Substitutions in a minibinder against the ribonuclease P protein component

The target is the ribonuclease P protein component from Mogibacterium.

Target sequence: MLRKSTLRKQQDFKLAYNKGESKVSRFMVVIYRKNNLPYSRIAYVSSKKVGNSVKRNRSRRLMKESYRLLNRRIRNGYDVVFIARNSINGHKCDEVRRSMYGVLRAANLLDSKGL

Starting binder: EEEFLRALARGGGNGSDAITAFLRNPLDKLPADATEEEMMAVLRDFAKKYKLTPEQTKFLEQIVKIIAND

Computed backbone of the complex, before any changes:
């Protein structure tokens, strides 16, 4: 457990509270933390190792489209960043969507289906 | 540019839009061979200019480390 109940140092405790959590899958990393909003915010970025601007733009589009096609949403109250890994190159939306679902499930970020 | 400035104005007191503004603008404009140190320098300048909280800055530092080292 990263979070500690004791205050060793104010700076260290503050950093531990503010540190995001991450999960890794084949094609992406998700990094996330709670926010103080009634909704979540999602950003898509590409690792520099993905390549040139064309490849980086494609990787971001793939992740955006993968999320659009999920049948579940990210539950409210999180800032979430998807970071494409270079392994995403040459792969299609269906594969990327499966990787995204897996990483979101591992992070416990999927909403309960809209009941 | 206007969407960037508007997002930054909303995030200046809150933080979530500042994260998006950093990721979409100064970080993405760096050359593909930018080092982690170069990315961190851009982040530090951004954090000072837009008065990011320590929490916002630390989160962006984690993202920079992932981007630079993945």
């Amino acid at each position: 457990m990263l979070r500690k109940s004791t205050l060793r140092k104010q700076q260290d405790f503050k950093l531990a509270y503010n540190k995001g959590e991450s999960k890794v899958s084949r094609f992406m990393v998700v990094i996330y933390r709670k926010n103080n909003l009634p909704y979540s915010r999602i950003a898509y970025v590409s690792s520099k190792k993905v390549g040139n601007s064309v490849k980086r733009n494609r990787s971001r589009r793939l992740m955006k489209e993968s999320y659009r096609l999920l049948n579940r949403r990210i539950r409210n109250g999180y800032d979430v960043v998807f970071i494409a890994r270079n392994s995403i190159n040459g792969h299609k939306c269906d594969e990327v969507r499966r990787s995204m679902y897996g990483v979101l499930r591992a992070a416990n970020l999927l909403d309960s289906k809209g009941l | 540019e206007e969407e960037f400035l508007r997002a930054l104005a909303r995030g200046g007191g809150n933080g979530s839009d500042a994260i998006t503004a950093f990721l979409r603008n100064p970080l993405d404009k760096l050359p593909a061979d930018a080092t982690e140190e170069e990315m961190m320098a851009v982040l530090r300048d951004f954090a000072k200019k837009y008065k990011l909280t320590p929490e916002q800055t630390k989160f962006l530092e984690q993202i920079v480390k992932i981007i630079a080292n993945d």

All structures and binding effects here are computed predictions, with no experimental measurements behind them.

The first mutant combines D17W, Q56Y and Q62L. In the parent, Asp17 forms a salt bridge with target Arg41, Gln56 grazes target Arg33, and Gln62 lies against target Lys19 while hydrogen bonding to the backbone of neighboring Gly20. Predicted affinity is essentially unchanged, and the parent stays. The binder shifts: Trp17 finds no steady partner, Tyr56 hydrogen bonds to target Arg41, and Leu62 rests on target Ile31. Gains and losses probably cancel.

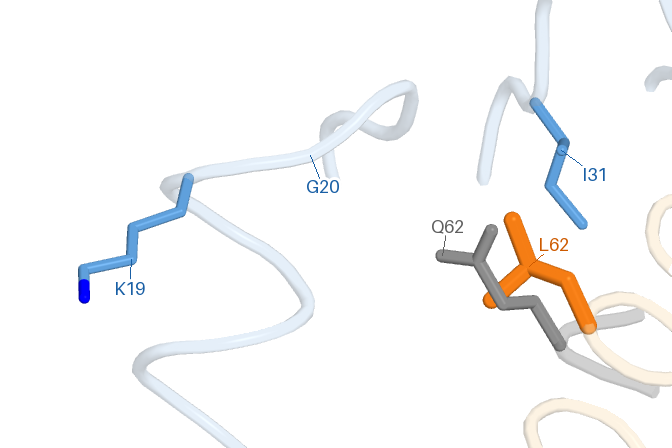
Q62L near target Lys19, Gly20 and Ile31, with the old side chain gray, the new one orange and target residues blue. Dashes in these pictures mark polar contacts in a single prediction; only those that persist from model to model count as bonds in the text.

Next come L30F, I66K and N69Q. The binder's Leu30 makes a backbone hydrogen bond to target Lys48, Ile66 sits on target Val29, Ile31 and Ile83, and Asn69 brushes target Lys49. This mutant scores below the parent, and no reliable binding mode emerges. Putting a charged lysine on a hydrophobic patch is a plausible cause, though the other substitutions may contribute.

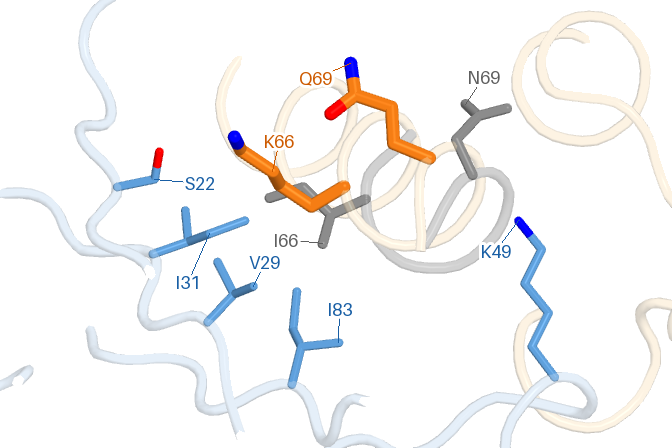
I66K and N69Q with target Val29, Ile31, Lys49 and Ile83.

E55D, F59K and I63V all fall in the binder's fourth helix. Glu55 lightly touches target Asn18 and Arg33, Phe59 covers target Gly20, Ile31, Tyr32, Arg33 and Val81, and Ile63 meets target Ile31 and Val81. Predicted affinity is lower. In a shifted pose, Asp55 pairs with target Arg33, Val63 moves to target Ile83, and Lys59 pairs with target Asp79 but approaches the like charge of Arg41. The new salt bridges apparently cannot replace the ring's broad packing.

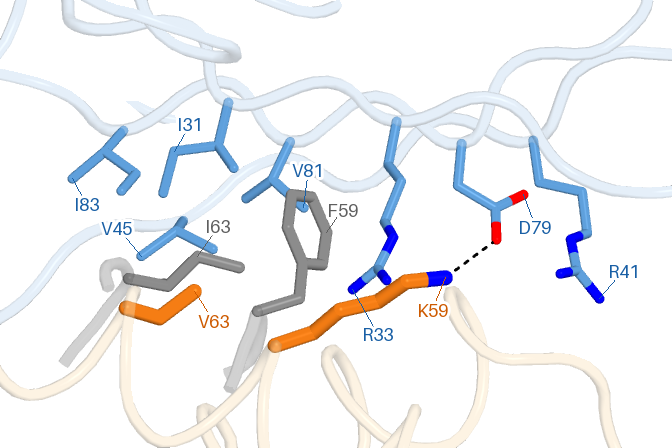
F59K and I63V with target Ile31, Arg41, Asp79, Val81 and Ile83.

Another mutant carries N14W, M39W, Q56D and I63W. Binder Asn14 has no steady partner and Met39 leans on target Lys48, while Gln56 skims target Arg33 and Ile63 contacts target Ile31 and Val81. The set is predicted to destabilize the complex. Trp14 reaches target Arg41, Asp79 and Val81, and Asp56 pairs with target Arg33, but Trp39 loses contact and Trp63 lands on target Val45 and Ile83. The bulky rings may force the accompanying shift in pose.

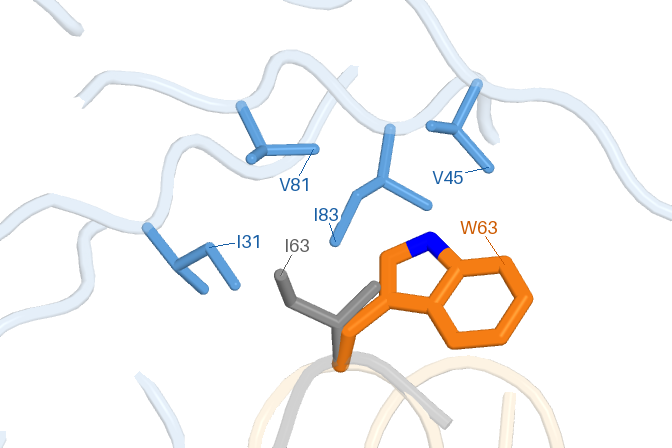
I63W with target Ile31, Val45, Val81 and Ile83.

S16R, M39D, E55T and I67L follow. Binder Ser16, Met39 and Glu55 touch target Arg41, Lys48 and, lightly, Arg33, respectively. Ile67 rests on target Val45 and Ile83, with a backbone hydrogen bond to target Ser47. The mutant scores below the parent and cannot be placed with confidence. Repulsion between the new Arg16 and target Arg41 is one possibility, but there are no dependable contacts to check it against.

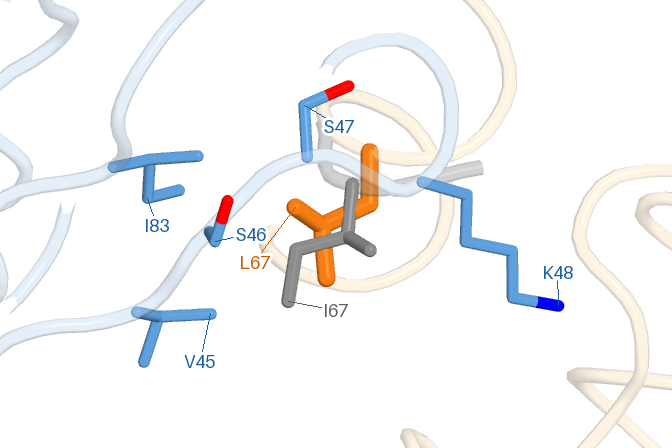
I67L with target Val45, Ser47 and Ile83.

With L27P, E55L, I66F and D70N, the binder changes light contacts from Leu27 to target Lys48 and Glu55 to target Arg33, the hydrophobic packing of Ile66, and the salt bridge from Asp70 to target Arg85. Predicted affinity is far lower, with no trustworthy pose. Proline could disturb the binder's second helix, phenylalanine could crowd the patch, and asparagine removes a complementary charge; these effects cannot be separated.

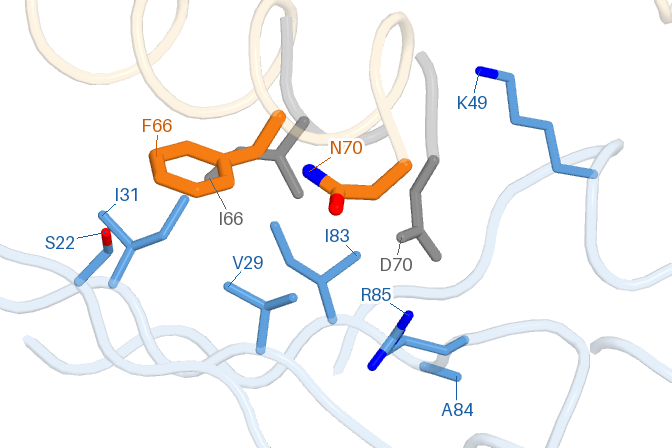
I66F and D70N with target Val29, Ile31, Ile83 and Arg85.

The next combination is S16L, E55D, I67N and N69Q. In the parent, Ser16 lies against target Arg41 and Ile67 against target Val45 and Ile83, while Glu55 and Asn69 make only glancing contacts. The combination is predicted to destabilize the complex, and its placement is uncertain. A polar asparagine may be poorly suited to the nonpolar surface under binder position 67.

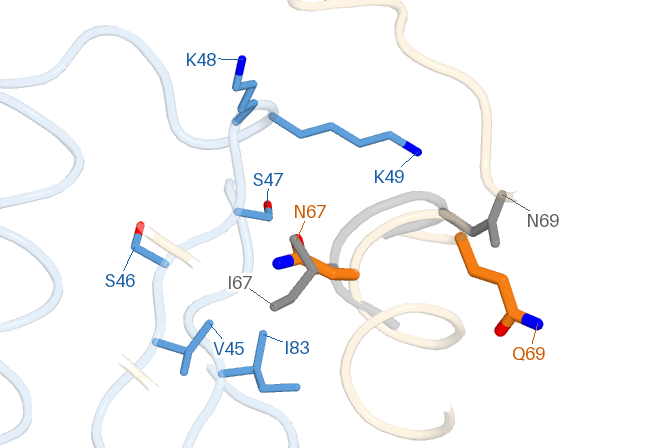
I67N and N69Q with target Val45, Ser47, Lys49 and Ile83.

S16V, D17A and Q62A alter the two binder residues touching target Arg41, along with the glutamine beside target Lys19 and Gly20. The mutant scores level with the parent, which is retained. The pose shifts and Val16 spreads over target Arg41, Ile42, Ala43 and Asp79, while the two alanines touch little. The extra packing may offset the lost polar bonds, and the Asp17 salt bridge again looks dispensable.

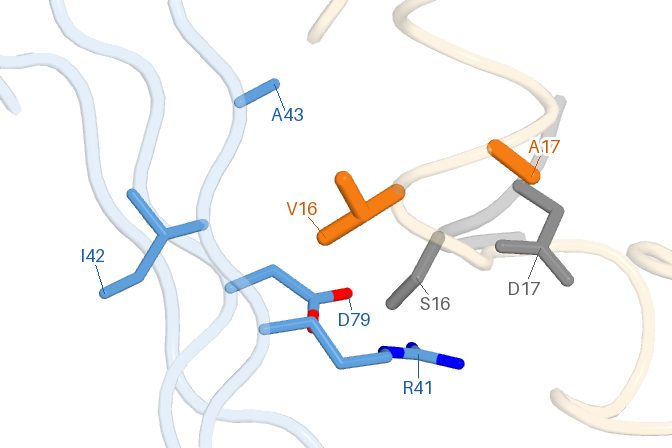
S16V and D17A with target Arg41, Ile42, Ala43 and Asp79, the old binder superimposed on the new pose.

Now take N14M, S16T and K58A. Of the three binder residues replaced, only Ser16 has a steady contact, with target Arg41. Predicted affinity is much higher, and this mutant becomes the parent. In a shifted pose, Thr16 packs against target Arg41, Ile42, Ala43 and Asp79, and Ala58 grazes target Tyr17. The backbones of binder Met14 and Gly11 hydrogen bond to target Arg33 and Arg41, respectively.

Valine at position 16 reached the same residues without a net gain, so that packing is probably only part of the explanation. Better seating of the binder's loop may help, as may removing a lysine facing a basic protein.

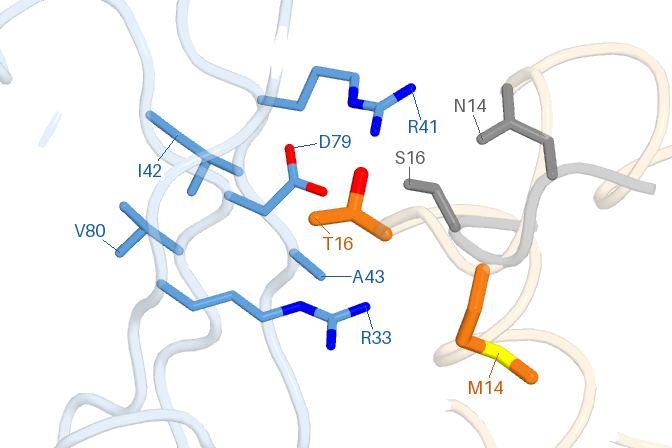
S16T and N14M with target Arg33, Arg41, Ile42, Ala43 and Asp79, the old binder superimposed on the new pose.

On this parent come L30V, E55A, Q62G and I63V. Binder Leu30 bonds through its backbone to target Lys48, Glu55 now touches target Tyr17 and pairs with Arg33, and Gln62 and Ile63 both contact target Ile31, the glutamine also bonding to target Gly20. The mutant scores below the parent. Val30 and Val63 keep their contacts, but Ala55 and Gly62 retain almost none. The lost salt bridge and glycine's weak helix propensity are both plausible costs.

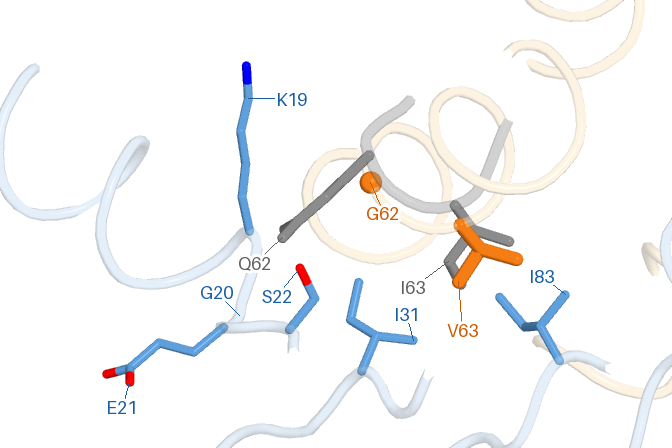
Q62G and I63V with target Lys19, Gly20, Ile31 and Ile83.

G15D, T20V and R24M change binder positions with little direct contact: Gly15 skims target Arg41 and Asp79, Thr20 skims target Ala43, and Arg24 has no steady partner. Predicted affinity is lower. Val20 and Met24 gain packing on target Ala43 and Val45, Asp15 stays marginal, and the hydrogen bonds around the binder's loop rearrange. The contacts do not clearly explain the decline.

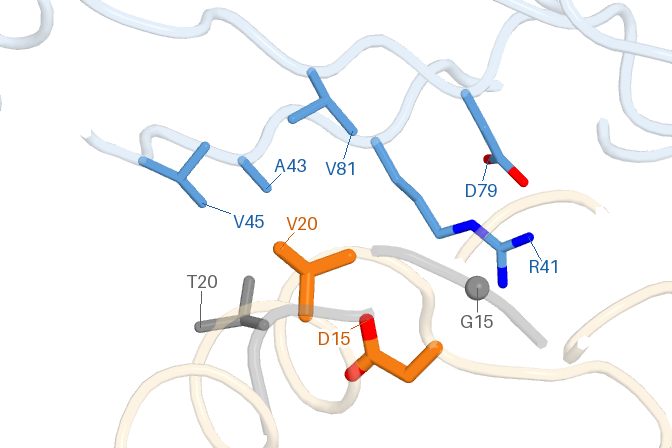
T20V and G15D with target Arg41, Ala43 and Asp79.

G15D and T20V are then paired with M14N, replacing the methionine whose backbone bonds to target Arg33. This is predicted to destabilize the complex severely. None of the three new residues holds a steady contact, and binder Gly11 and Thr16 lose contacts too. Compared with the preceding mutant, this one lacks both Met14 and Met24, suggesting that at least one helps seat this side of the binder.

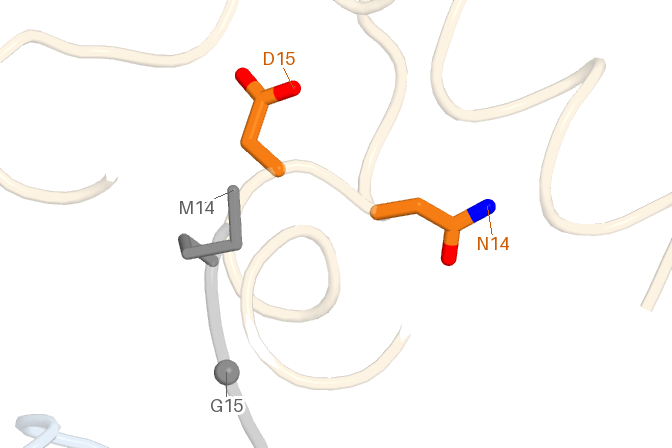
M14N and G15D, the old binder superimposed on the new pose, with no target residue near enough to draw.

Another set joins G15D, D17A, R24M and Q62A. Binder Gly15 skims target Arg41 and Asp79, Asp17 and Arg24 have no steady partners, and Gln62 contacts target Gly20 and Ile31. The set is predicted to stabilize the complex, and all four substitutions pass into the new parent. The binder shifts so that Ala17 fits against target Arg41, Ile42 and Ala43, Met24 against target Val45 and Ser47, and Ala62 against target Lys19. Asp15 remains peripheral, while the backbones of binder Gly13 and Met14 bond to target Arg41.

Small and nonpolar side chains probably let the second helix settle onto the target's strands. Each substitution appeared earlier in a mutant that brought no gain, so the benefit seems to depend on context.

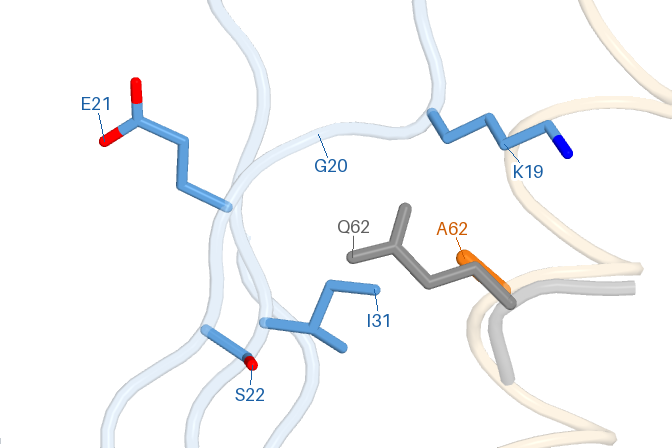
Q62A with target Lys19, Gly20 and Ile31.

E55Q, E61K and D70N each remove a negative charge. Binder Glu55 packs against target Arg33 and shares a backbone hydrogen bond with it, Glu61 grazes target Lys19, and Asp70 pairs with target Arg85. The mutant scores below the parent. Gln55 keeps only the hydrogen bond, Lys61 loses contact, and Asn70 trades the salt bridge for a hydrogen bond. Weaker charge complementarity with this basic target is a likely reason.

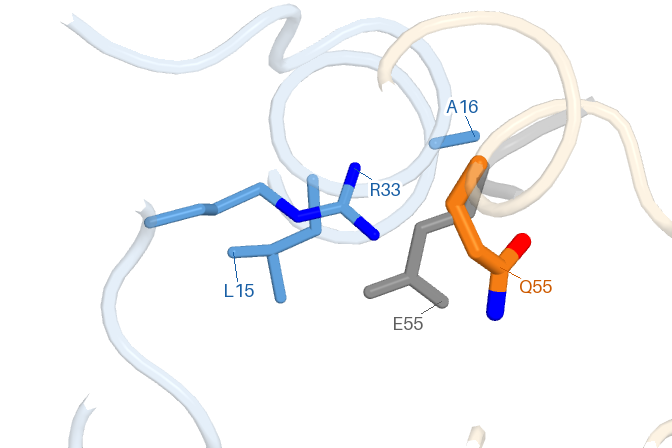
E55Q with target Leu15, Ala16 and Arg33.

D15S, A21Y, E55M and A58S come next. Binder Asp15, Ala21 and Ala58 only brush target Arg41, Val45 and Lys19, respectively, while Glu55 holds target Arg33. Predicted affinity is far lower. Ser15 meets target Arg41 and Ser58 bonds to target Arg33, but Met55 hardly touches and Tyr21 has no steady partner. The pose shifts and both loop hydrogen bonds to target Arg41 disappear, a loss the new contacts apparently cannot repay.

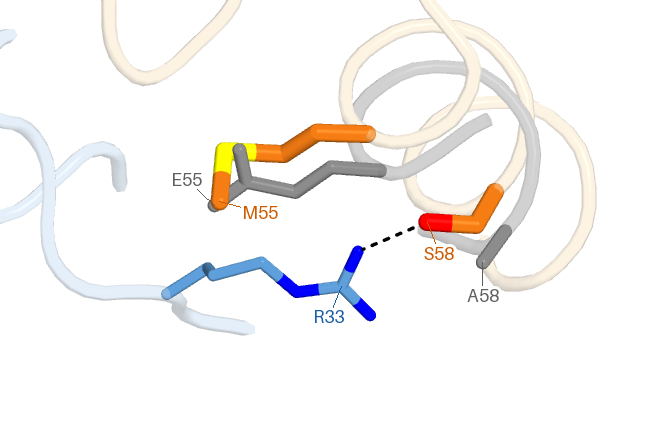
E55M and A58S with target Arg33, the old binder superimposed on the new pose.

In the mutant with M24F, A32V, E55K and I63L, the binder residues replaced are Met24 on target Val45 and Ser47, Ala32 beside target Lys48 and Lys49, Glu55 on target Arg33, and Ile63 on target Ile31 and Val81. It scores far below the parent. Phe24 keeps only target Val45, Val32 stays marginal, and Lys55 and Leu63 make only faint contact. Charge reversal beside an arginine and looser hydrophobic packing probably compound each other.

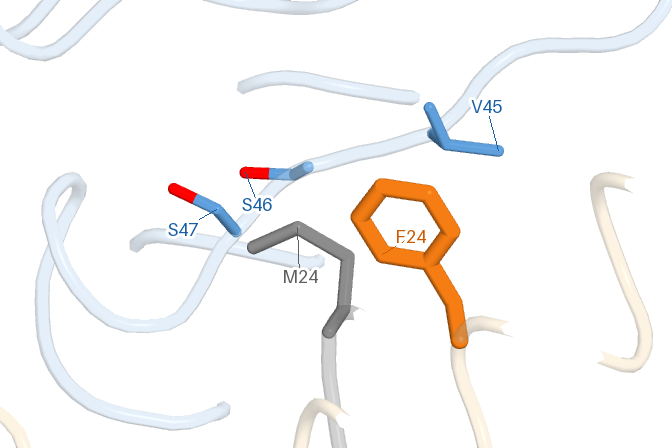
M24F with target Val45, Ser46 and Ser47.

M14Q, I63V and D70E affect the binder's Met14 backbone bond to target Arg41, Ile63 packing on target Ile31 and Val81, and Asp70 salt bridge to target Arg85. They are predicted to destabilize the complex. Glu70 keeps the bridge and adds contacts with target Val29 and Lys49, but Gln14 disengages and Val63 no longer reaches target Val81. Those losses seem to outweigh the gains.

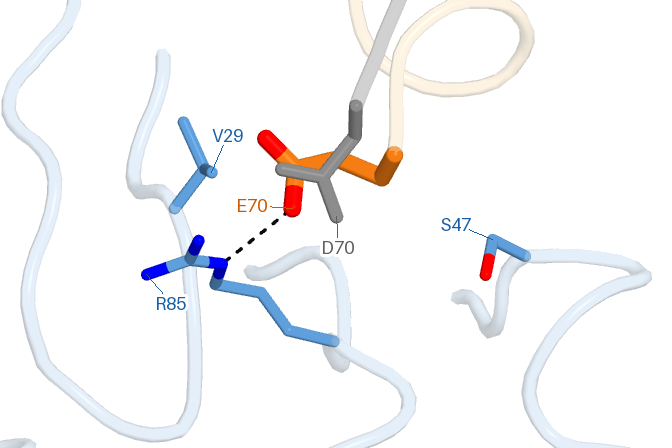
D70E with target Val29, Ser47 and Arg85.

M14N, A17N and T57V replace binder Met14, bonded to target Arg41, Ala17, nestled against target Arg41, Ile42 and Ala43, and Thr57, which has no steady partner. Predicted affinity is lower. Asn14 only grazes target Arg41, and neither Asn17 nor Val57 holds a contact. Binder Asp15 pairs with target Arg33 but nears the like charge of target Asp79, while Thr20 and Met24 lose packing. The asparagines may unseat the loop and second helix.

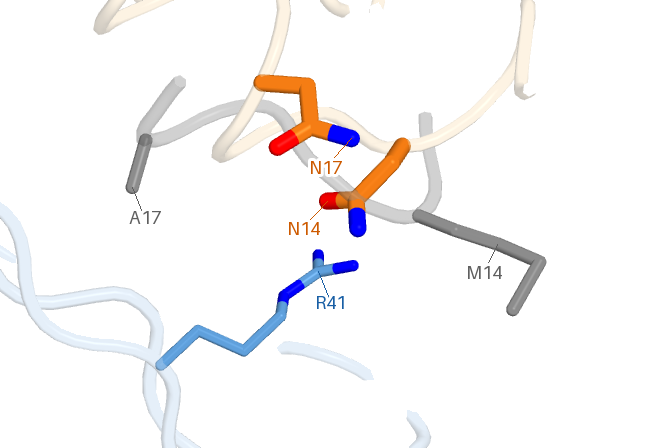
A17N and M14N with target Arg41, the old binder superimposed on the new pose.

The best design is therefore the parent carrying N14M, G15D, S16T, D17A, R24M, K58A and Q62A. It scores far above the starting binder, with a confidently predicted interface.

Final binder: EEEFLRALARGGGMDTAAITAFLMNPLDKLPADATEEEMMAVLRDFAKKYKLTPEQTAFLEAIVKIIAND

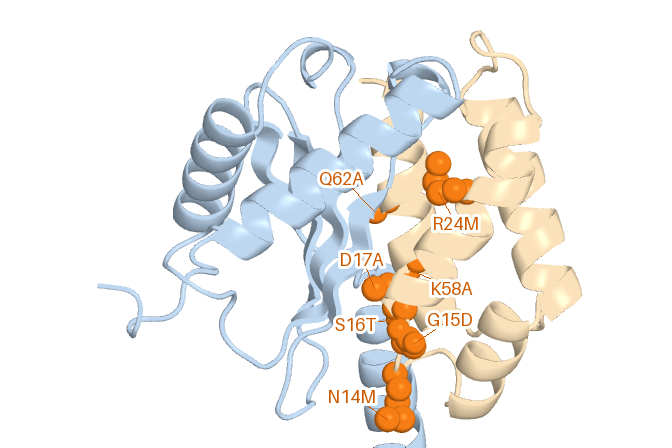
The final complex, with the target pale blue, the binder pale orange and side chains differing from the start as orange spheres.

The predictions favor a hydrophobic center on the target's strands, with binder Phe59, Ile63 and Ile66 covering target Val29, Ile31, Val81 and Ile83. Alongside it they favor small residues on the binder's second helix: Thr16 bonding to target Asp79, Ala17 against target Arg41 to Ala43, and Thr20 on target Val81, followed by a flexible nonpolar Met24 over target Val45. Methionine is preferred at binder position 14, although its observed role in the models is a backbone bond to target Arg41.

Around the edge, the models favor acidic binder residues facing arginines, with Asp28, Glu55 and Asp70 at target Arg56, Arg33 and Arg85, and backbone hydrogen bonds to target Lys48 and Lys49. They argue against charged or polar replacements in the hydrophobic center, resizing binder Ile63 or Ile66, replacing Ile67, and stripping acids from the rim. Because every mutant carries several substitutions, these preferences are inferred from combinations rather than established for single residues.